Side-chain recognition between a minibinder and a bacterial DUF222 protein

The target was a bacterial DUF222 domain-containing protein, represented by this sequence: MPPPTDVFAADVADAVSDRLLGLYAEAAEVIGQRNALDGRLVDIVAEIDGGAGPSLWGDTGCRSLPELVAWRFGMSPRNAQVMVAIARRVEVFPRLADSLREGQLSVDQFGVIAERAADGSDDHYAELAKTATVTQLRTAVKQEPRPDPE

The starting design was a minibinder of 71 residues: MTEFEKKVIEYTKEGEKIKKVLKEADSYEEHDIATDYKVALMSYIFFQGASDNLSKAVEEAKKEFEEYEKR

Computed backbone of the complex, before any changes:
């Protein structure tokens, strides 16, 4: 009796597709939790920088807040700069901040916006981030009408 | 009606078309190209076409999207 090659190949393809979907579901949960924890870190950094009160890092011996974040939180210098940029602008971007805290936005997406986007653009970028990659968000921010050469 | 106002109306209609495309997109390439177009359209509208770069971005993304549709 010949093996049902087409049926076997279809069963294997279905099993692979089912496994991938399962991994997508697991990753979505994991990434959501990671993003929410990053939201907590952003809020900690904002408080250290004097969000609702006095700045707390002035006597640490650090020359900058990114230097403290890199040292104490084990981040690369670049990742620390990104975290601080977000923390300093959470009040400018309340929808984006809520999306991060709820696990629906990443630090990488928020960082591109926080470093360069205009004040008053929260709703605009909150909608774009639902489908845009980090690269697409970076491109969108670079296309803002800004004469400043920074 | 100004040329800017005509473009806002046109780009809003295109944006609704792109939302439907993104809802039904069945490949990474289609999703990527359609999202580029959505980003360009929304950015033009939000910043009121205040730079030539905004207009250029729409035309480039439109061309790429239209060429993808022909394949």
């Amino acid at each position: 009796m010949p093996p049902p090659t087409d049926v076997f190949a279809a069963d294997v393809a279905d099993a692979v597709s089912d496994r991938l979907l399962g991994l997508y579901a697991e990753a979505a949960e994991v990434i959501g939790q990671r993003n929410a924890l990053d939201g907590r870190l952003v809020d900690i950094v904002a408080e250290i920088d004097g969000g609702a009160g006095p700045s707390l890092w002035g006597d640490t011996g650090c020359r900058s807040l990114p230097e403290l974040v890199a040292w104490r939180f084990g981040m690369s210098p670049r990742n620390a700069q990104v975290m601080v940029a977000i923390a300093r602008r959470v009040e400018v971007f309340p929808r984006l901040a809520d999306s991060l805290r709820e696990g629906q936005l990443s630090v990488d997406q928020f960082g591109v916006i926080a470093e360069r986007a205009a004040d008053g653009s929260d709703d605009h970028y909150a909608e774009l981030a639902k489908t845009a990659t980090v690269t697409q968000l970076r491109t969108a921010v670079k296309q803002e009408p800004r004469p400043d050469p920074e | 009606m100004t040329e800017f106002e005509k473009k806002v109306i046109e780009y809003t209609k295109e944006g609704e078309k792109i939302k439907k495309v993104l809802k039904e997109a069945d490949s990474y390439e289609e999703h990527d190209i359609a999202t580029d177009y959505k980003v360009a359209l929304m950015s033009y509208i939000f910043f009121q076409g205040a730079s030539d770069n905004l207009s250029k971005a729409v035309e480039e993304a439109k061309k790429e999207f239209e060429e993808y549709e022909k394949r």

The site combined helical residues of the target, including His124, Leu128, Thr131, Gln136, Ala140 and Gln143, with loop residues such as Ser121, Ala132, Glu144 and Pro145. The binder's second helix supplied most of the starting contacts, and the following loop and third helix supplied the rest.

All structures and binding effects described here were computed, and none was measured. Each mutant was made from, and compared with, the best design at that point, called the incumbent.

(1) The thing to know about Val39Tyr is that it was predicted to weaken the interaction greatly. Val39, on the binder's second helix, had rested against target Ala140, whereas the mutant could not be placed reliably on the target. The phenolic ring was probably too large for the space that valine filled.

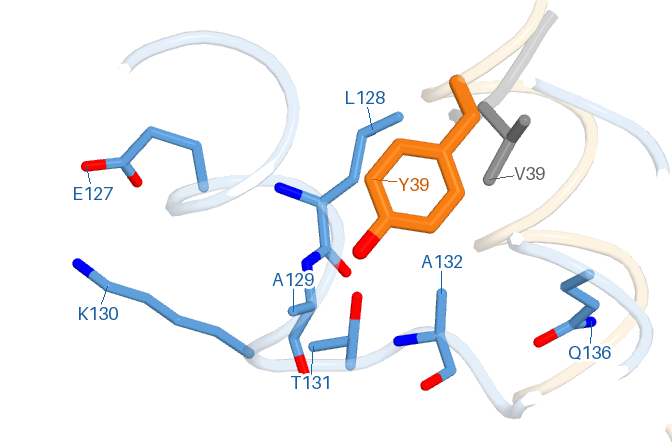
Val39Tyr overlaid on the incumbent's pose, with the old side chain in gray, the new one in orange and target residues, including Leu128, Thr131 and Gln136, in blue. Here and below, any dashes link polar atoms that lie close in one sampled model; the text goes by what most predictions agree on, which may be fewer bonds.

(2) Predicted binding after Thr35Leu was about the same, and the incumbent stayed. On the second helix, leucine kept threonine's contacts with target Thr131 and Gln136 but lost Ala132, while binder Val39 exchanged target Ala140 for Leu128. The threonine hydroxyl therefore appeared dispensable.

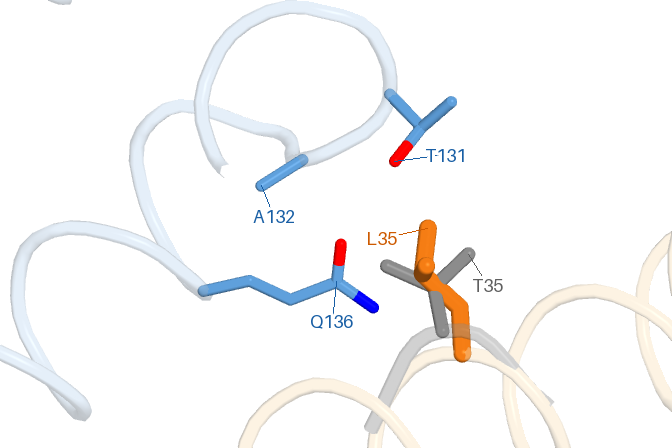
Thr35Leu beside target Thr131, Ala132 and Gln136.

(3) As far as modelled binding went, Phe46Leu was highly detrimental. Phe46, late in the second helix, had lain against target Ser121 and His124, and no dependable arrangement emerged with leucine. Hydrophobic character alone apparently could not replace the flat ring.

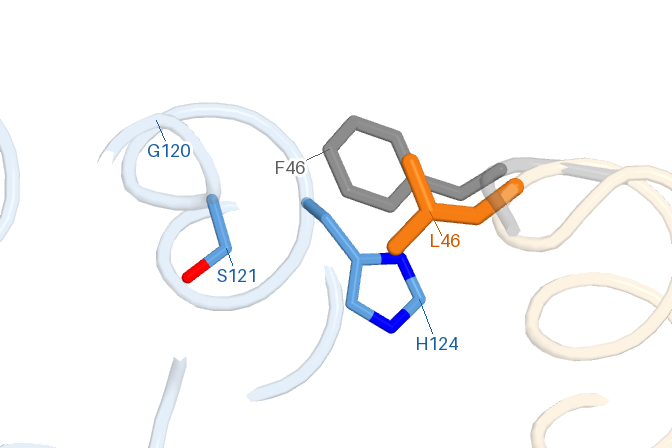
Phe46Leu with target Gly120, Ser121 and His124.

(4) Within the binder, the Phe46Ala change decreased predicted affinity. Removing the ring that had met target Ser121 and His124 again left the complex uncertain. The contacts did not explain why alanine cost less than leucine.

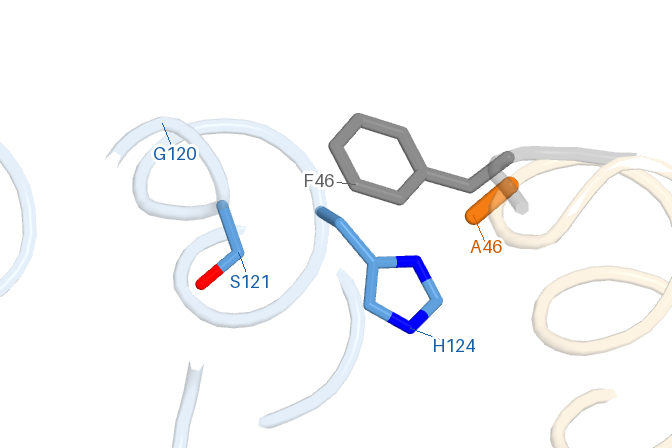
Phe46Ala with target Gly120, Ser121 and His124.

(5) As a variant of the incumbent, Ser43Ile was predicted to be a weaker binder. Ser43, on the second helix, had only grazed target His124, Leu128 and Ala140, yet the mutant found no convincing fit. A small residue may have been needed to let the surfaces approach.

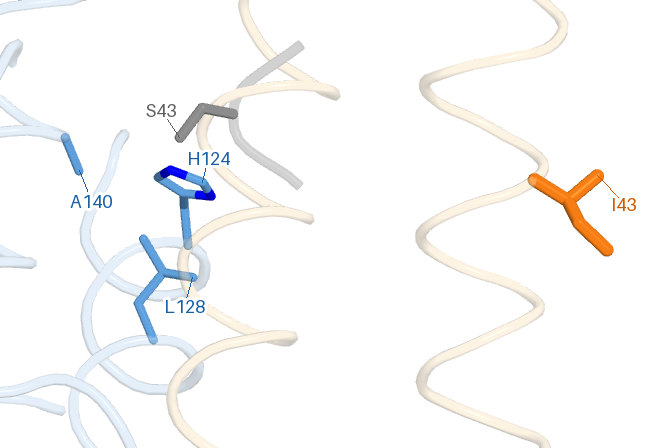
Ser43Ile overlaid on the incumbent's pose, among target His124, Leu128 and Ala140.

(6) The main point about Thr35Phe was that it sharply weakened the computed interaction. Threonine had fitted against target Thr131, Ala132 and Gln136, but phenylalanine left the binder's position unresolved. Since leucine had been tolerated, the ring's size and rigidity were the likelier cause than lost polarity.

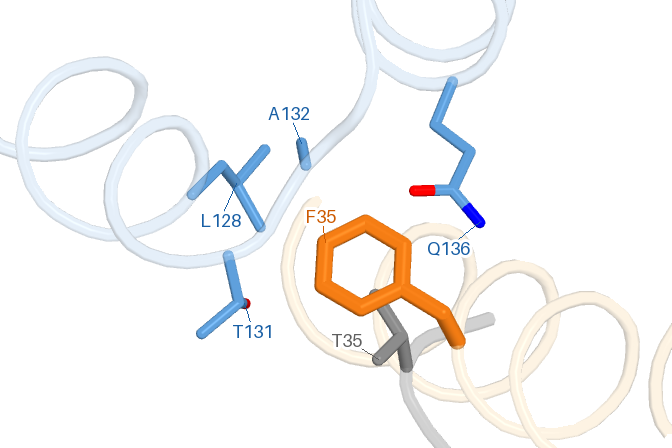
Thr35Phe near target Leu128, Thr131, Ala132 and Gln136.

(7) Binding after Lys38Asn was expected to be weaker. Lys38 had reached from the second helix to form a hydrogen bond with target Thr131, and the mutant gave no trustworthy complex. Asparagine, though also a hydrogen-bond donor, may have been too short to span the gap.

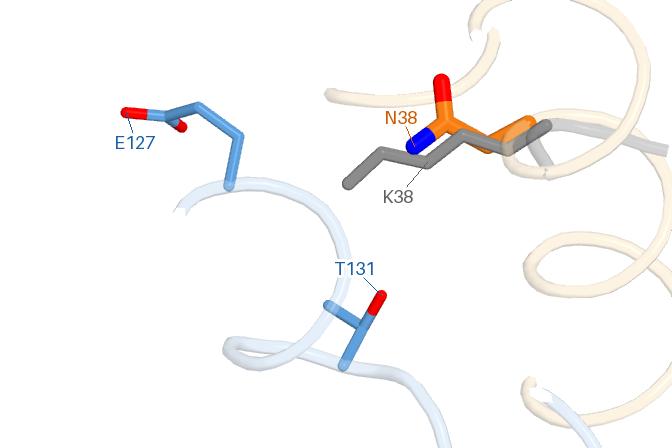
Lys38Asn beside target Glu127 and Thr131.

(8) For predicted binding to the target, Ala57Val was detrimental. Ala57, on the third helix, had made only glancing contact with target Gln143, and with valine the docking became uncertain. Valine's β-branch suits helices poorly and may have disturbed this one.

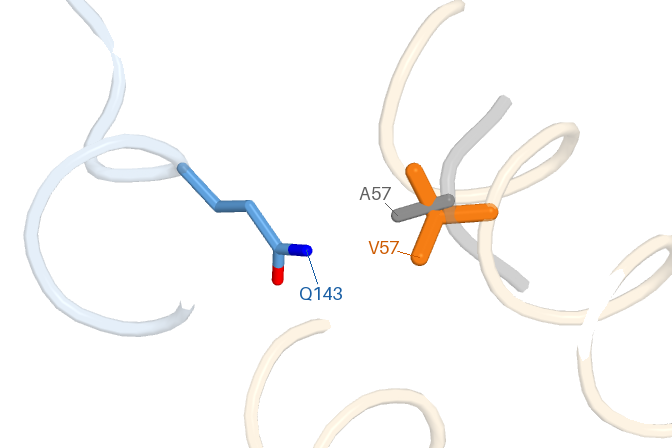
Ala57Val near target Gln143.

(9) In the binder's loop, the Ser51Ile change greatly decreased computed affinity. Serine had sat against target Pro145, whereas the mutant had no well-defined placement. A bulky, branched residue may have crowded the proline or distorted the loop.

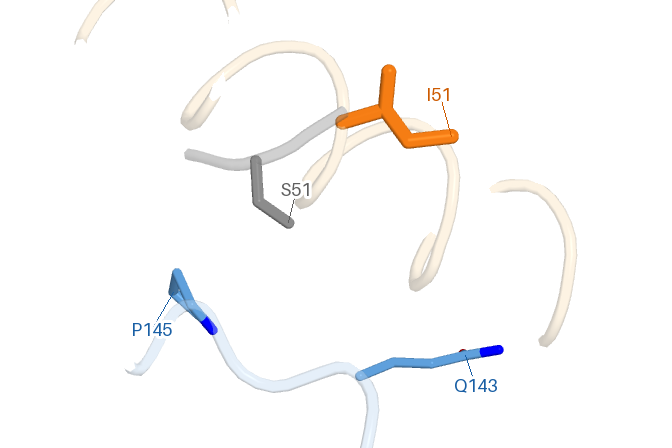
Ser51Ile overlaid on the incumbent's pose, beside target Gln143 and Pro145.

(10) Relative to the incumbent, Phe47Leu was modelled as a weaker binder. Phe47, near the end of the second helix, had covered target Glu144 and Pro145. No reliable contacts could be assigned to leucine, which presumably offered less than an aromatic face does against a proline ring.

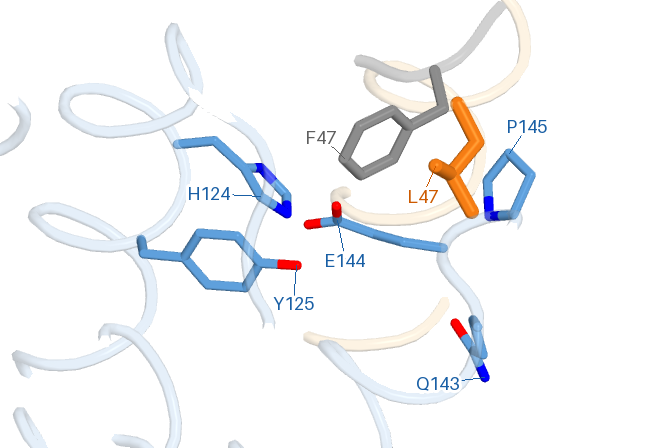
Phe47Leu among target His124, Tyr125, Gln143, Glu144 and Pro145.

(11) The thing to note about Val39Thr was that it severely weakened the predicted interaction. Valine's contact with target Ala140 gave way to an uncertain complex, although threonine has nearly the same shape. Together with the tyrosine mutant, this suggested a need for a side chain both compact and nonpolar.

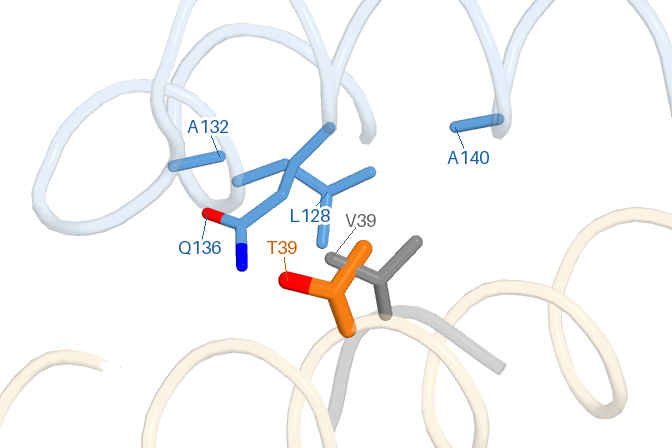
Val39Thr overlaid on the incumbent's pose, with target Leu128, Ala132, Gln136 and Ala140.

(12) Computed binding after Ala57His was essentially unchanged, so the starting design remained the incumbent. Histidine lay against target Gln143 and formed a hydrogen bond to it, where alanine had scarcely reached. Binder Asp36, however, lost its hydrogen bond to target Gln136, and the two effects may have cancelled.

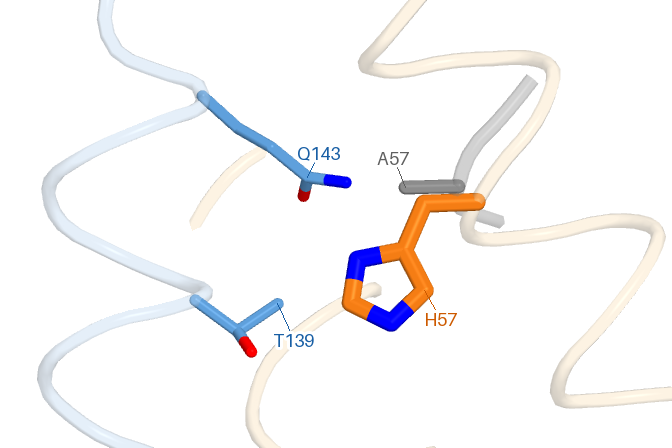
Ala57His beside target Thr139 and Gln143.

(13) As far as predicted binding went, Asn53Lys was beneficial, and this mutant became the incumbent. Asn53, on the third helix, had lacked a consistent partner on the target. Lysine came close to target Arg146, a pairing of like charges that did not explain the gain, although its longer reach may have helped.

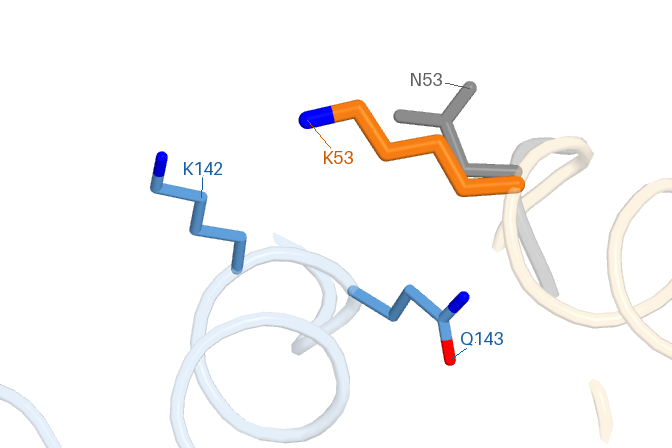
Asn53Lys with target Lys142 and Gln143.

(14) Within the new incumbent, the Phe46Tyr change lowered modelled affinity and was not kept. Tyrosine preserved the contacts with target Ser121 and His124 and added a hydrogen bond to the backbone of Gly120. That bond may not have repaid the cost of stripping water from the hydroxyl.

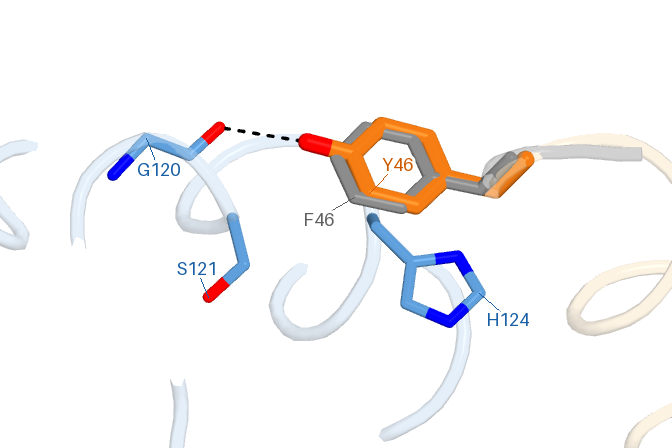
Phe46Tyr with target Gly120, Ser121 and His124.

(15) As a variant of the incumbent, Ala50Lys was predicted to be a stronger binder, and it was carried forward with Asn53Lys. Both the old and the new loop residue leaned on target Pro145, so the contacts did not settle the cause. Lysine may have offered more aliphatic surface or a more suitable charge.

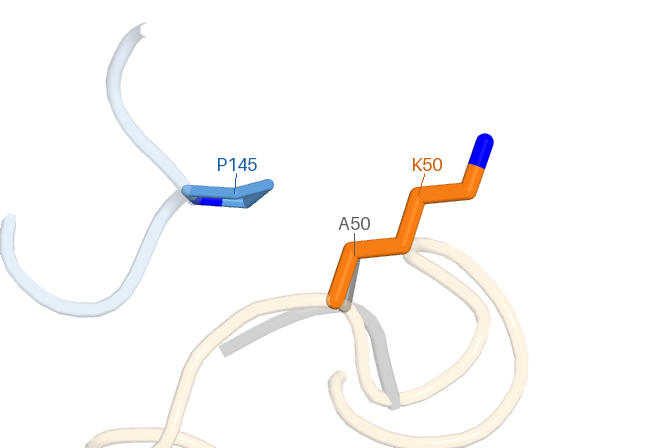
Ala50Lys beside target Pro145.

(16) The main point about Lys38Tyr was that it strengthened the predicted interaction, and it joined the two retained mutations. In the incumbent, Lys38 by then only brushed target Glu127 and Thr131. Tyrosine settled against target Leu128, while Leu22 on the binder's first helix gained contact with target Thr131. Unlike asparagine, the ring probably had both the reach and the nonpolar area to engage this patch.

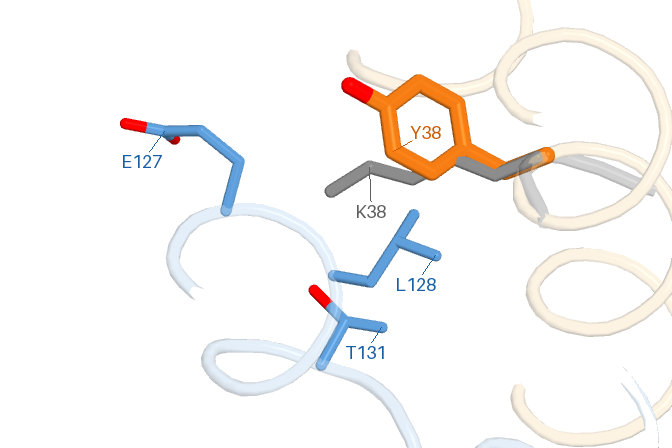
Lys38Tyr with target Glu127, Leu128 and Thr131.

(17) Modelled binding after Lys50Asp was weaker, and lysine stayed. Aspartate still touched target Pro145, so that contact alone did not distinguish them. A short carboxylate offers little nonpolar surface and might also have been repelled by target Glu144.

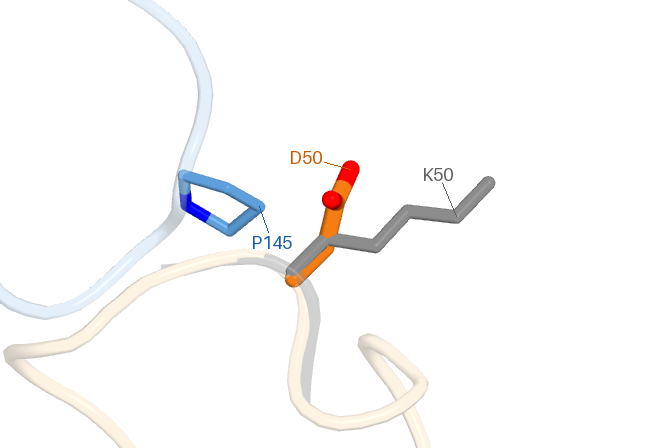
Lys50Asp beside target Pro145.

(18) For computed binding to the target, Leu54Thr was detrimental, and the incumbent stood. Leu54, on the third helix, had pressed against target Gln143, which threonine hardly reached, and binder Lys50 lost contact with target Pro145. New hydrogen bonds ran from binder His31 and Thr35 to target Thr131, and from binder Ser51 to the backbone of target Gln143. They apparently did not make up for the lost packing.

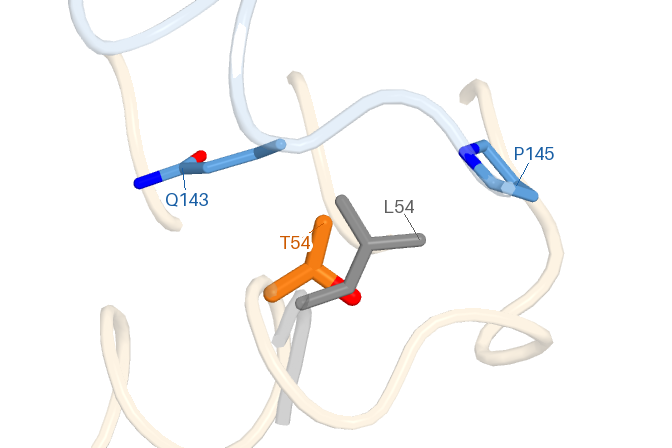
Leu54Thr near target Gln143 and Pro145.

The best design overall was Lys38Tyr/Ala50Lys/Asn53Lys, with this sequence: MTEFEKKVIEYTKEGEKIKKVLKEADSYEEHDIATDYYVALMSYIFFQGKSDKLSKAVEEAKKEFEEYEKR

It was predicted to bind far better than the starting design, and its interface was modelled with confidence. In this complex, binder Lys53 lay along target Gln143 and formed a hydrogen bond to the backbone of Lys142, which may have offset its nearness to Arg146. Binder Ser43 formed a hydrogen bond with target His124.

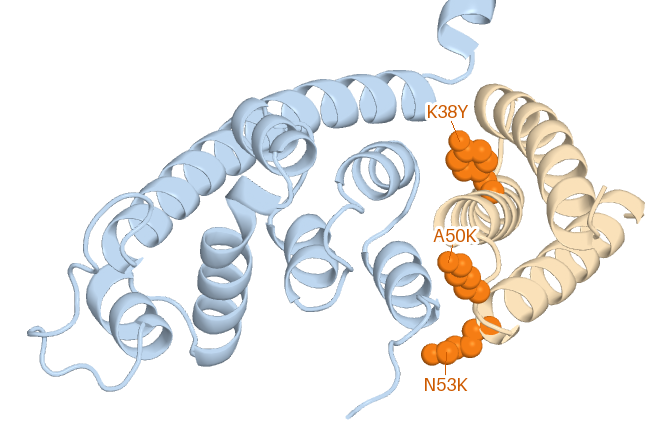
The final complex, with the target in pale blue, the binder in pale orange and the side chains of Lys38Tyr/Ala50Lys/Asn53Lys as orange spheres.

Against this target, the predictions favored a closely fitted, largely nonpolar face on the binder's second helix. Tyr38, Met42 and a compact Val39 covered target Leu128, with the valine also meeting Ala140. Phenylalanine was preferred at binder position 46, against target Ser121 and His124, and at 47, against Glu144 and Pro145. Binder Asp32 and Asp36 supplied hydrogen bonds to target Gln136, although they, like Met42, were never varied, and position 35 accepted threonine or leucine. Facing the target stretch from Lys142 to Pro145, the predictions favored lysine at binder positions 50 and 53 and leucine at 54.

They disfavored aromatic bulk at binder positions 35 and 39, added polarity at 39, 46 and 54, a short amide at 38, an acid at 50, and β-branched replacements for the small residues at 43, 51 and 57. Extra hydrogen bonds were no assurance of better predicted binding, particularly when nonpolar packing was lost in exchange.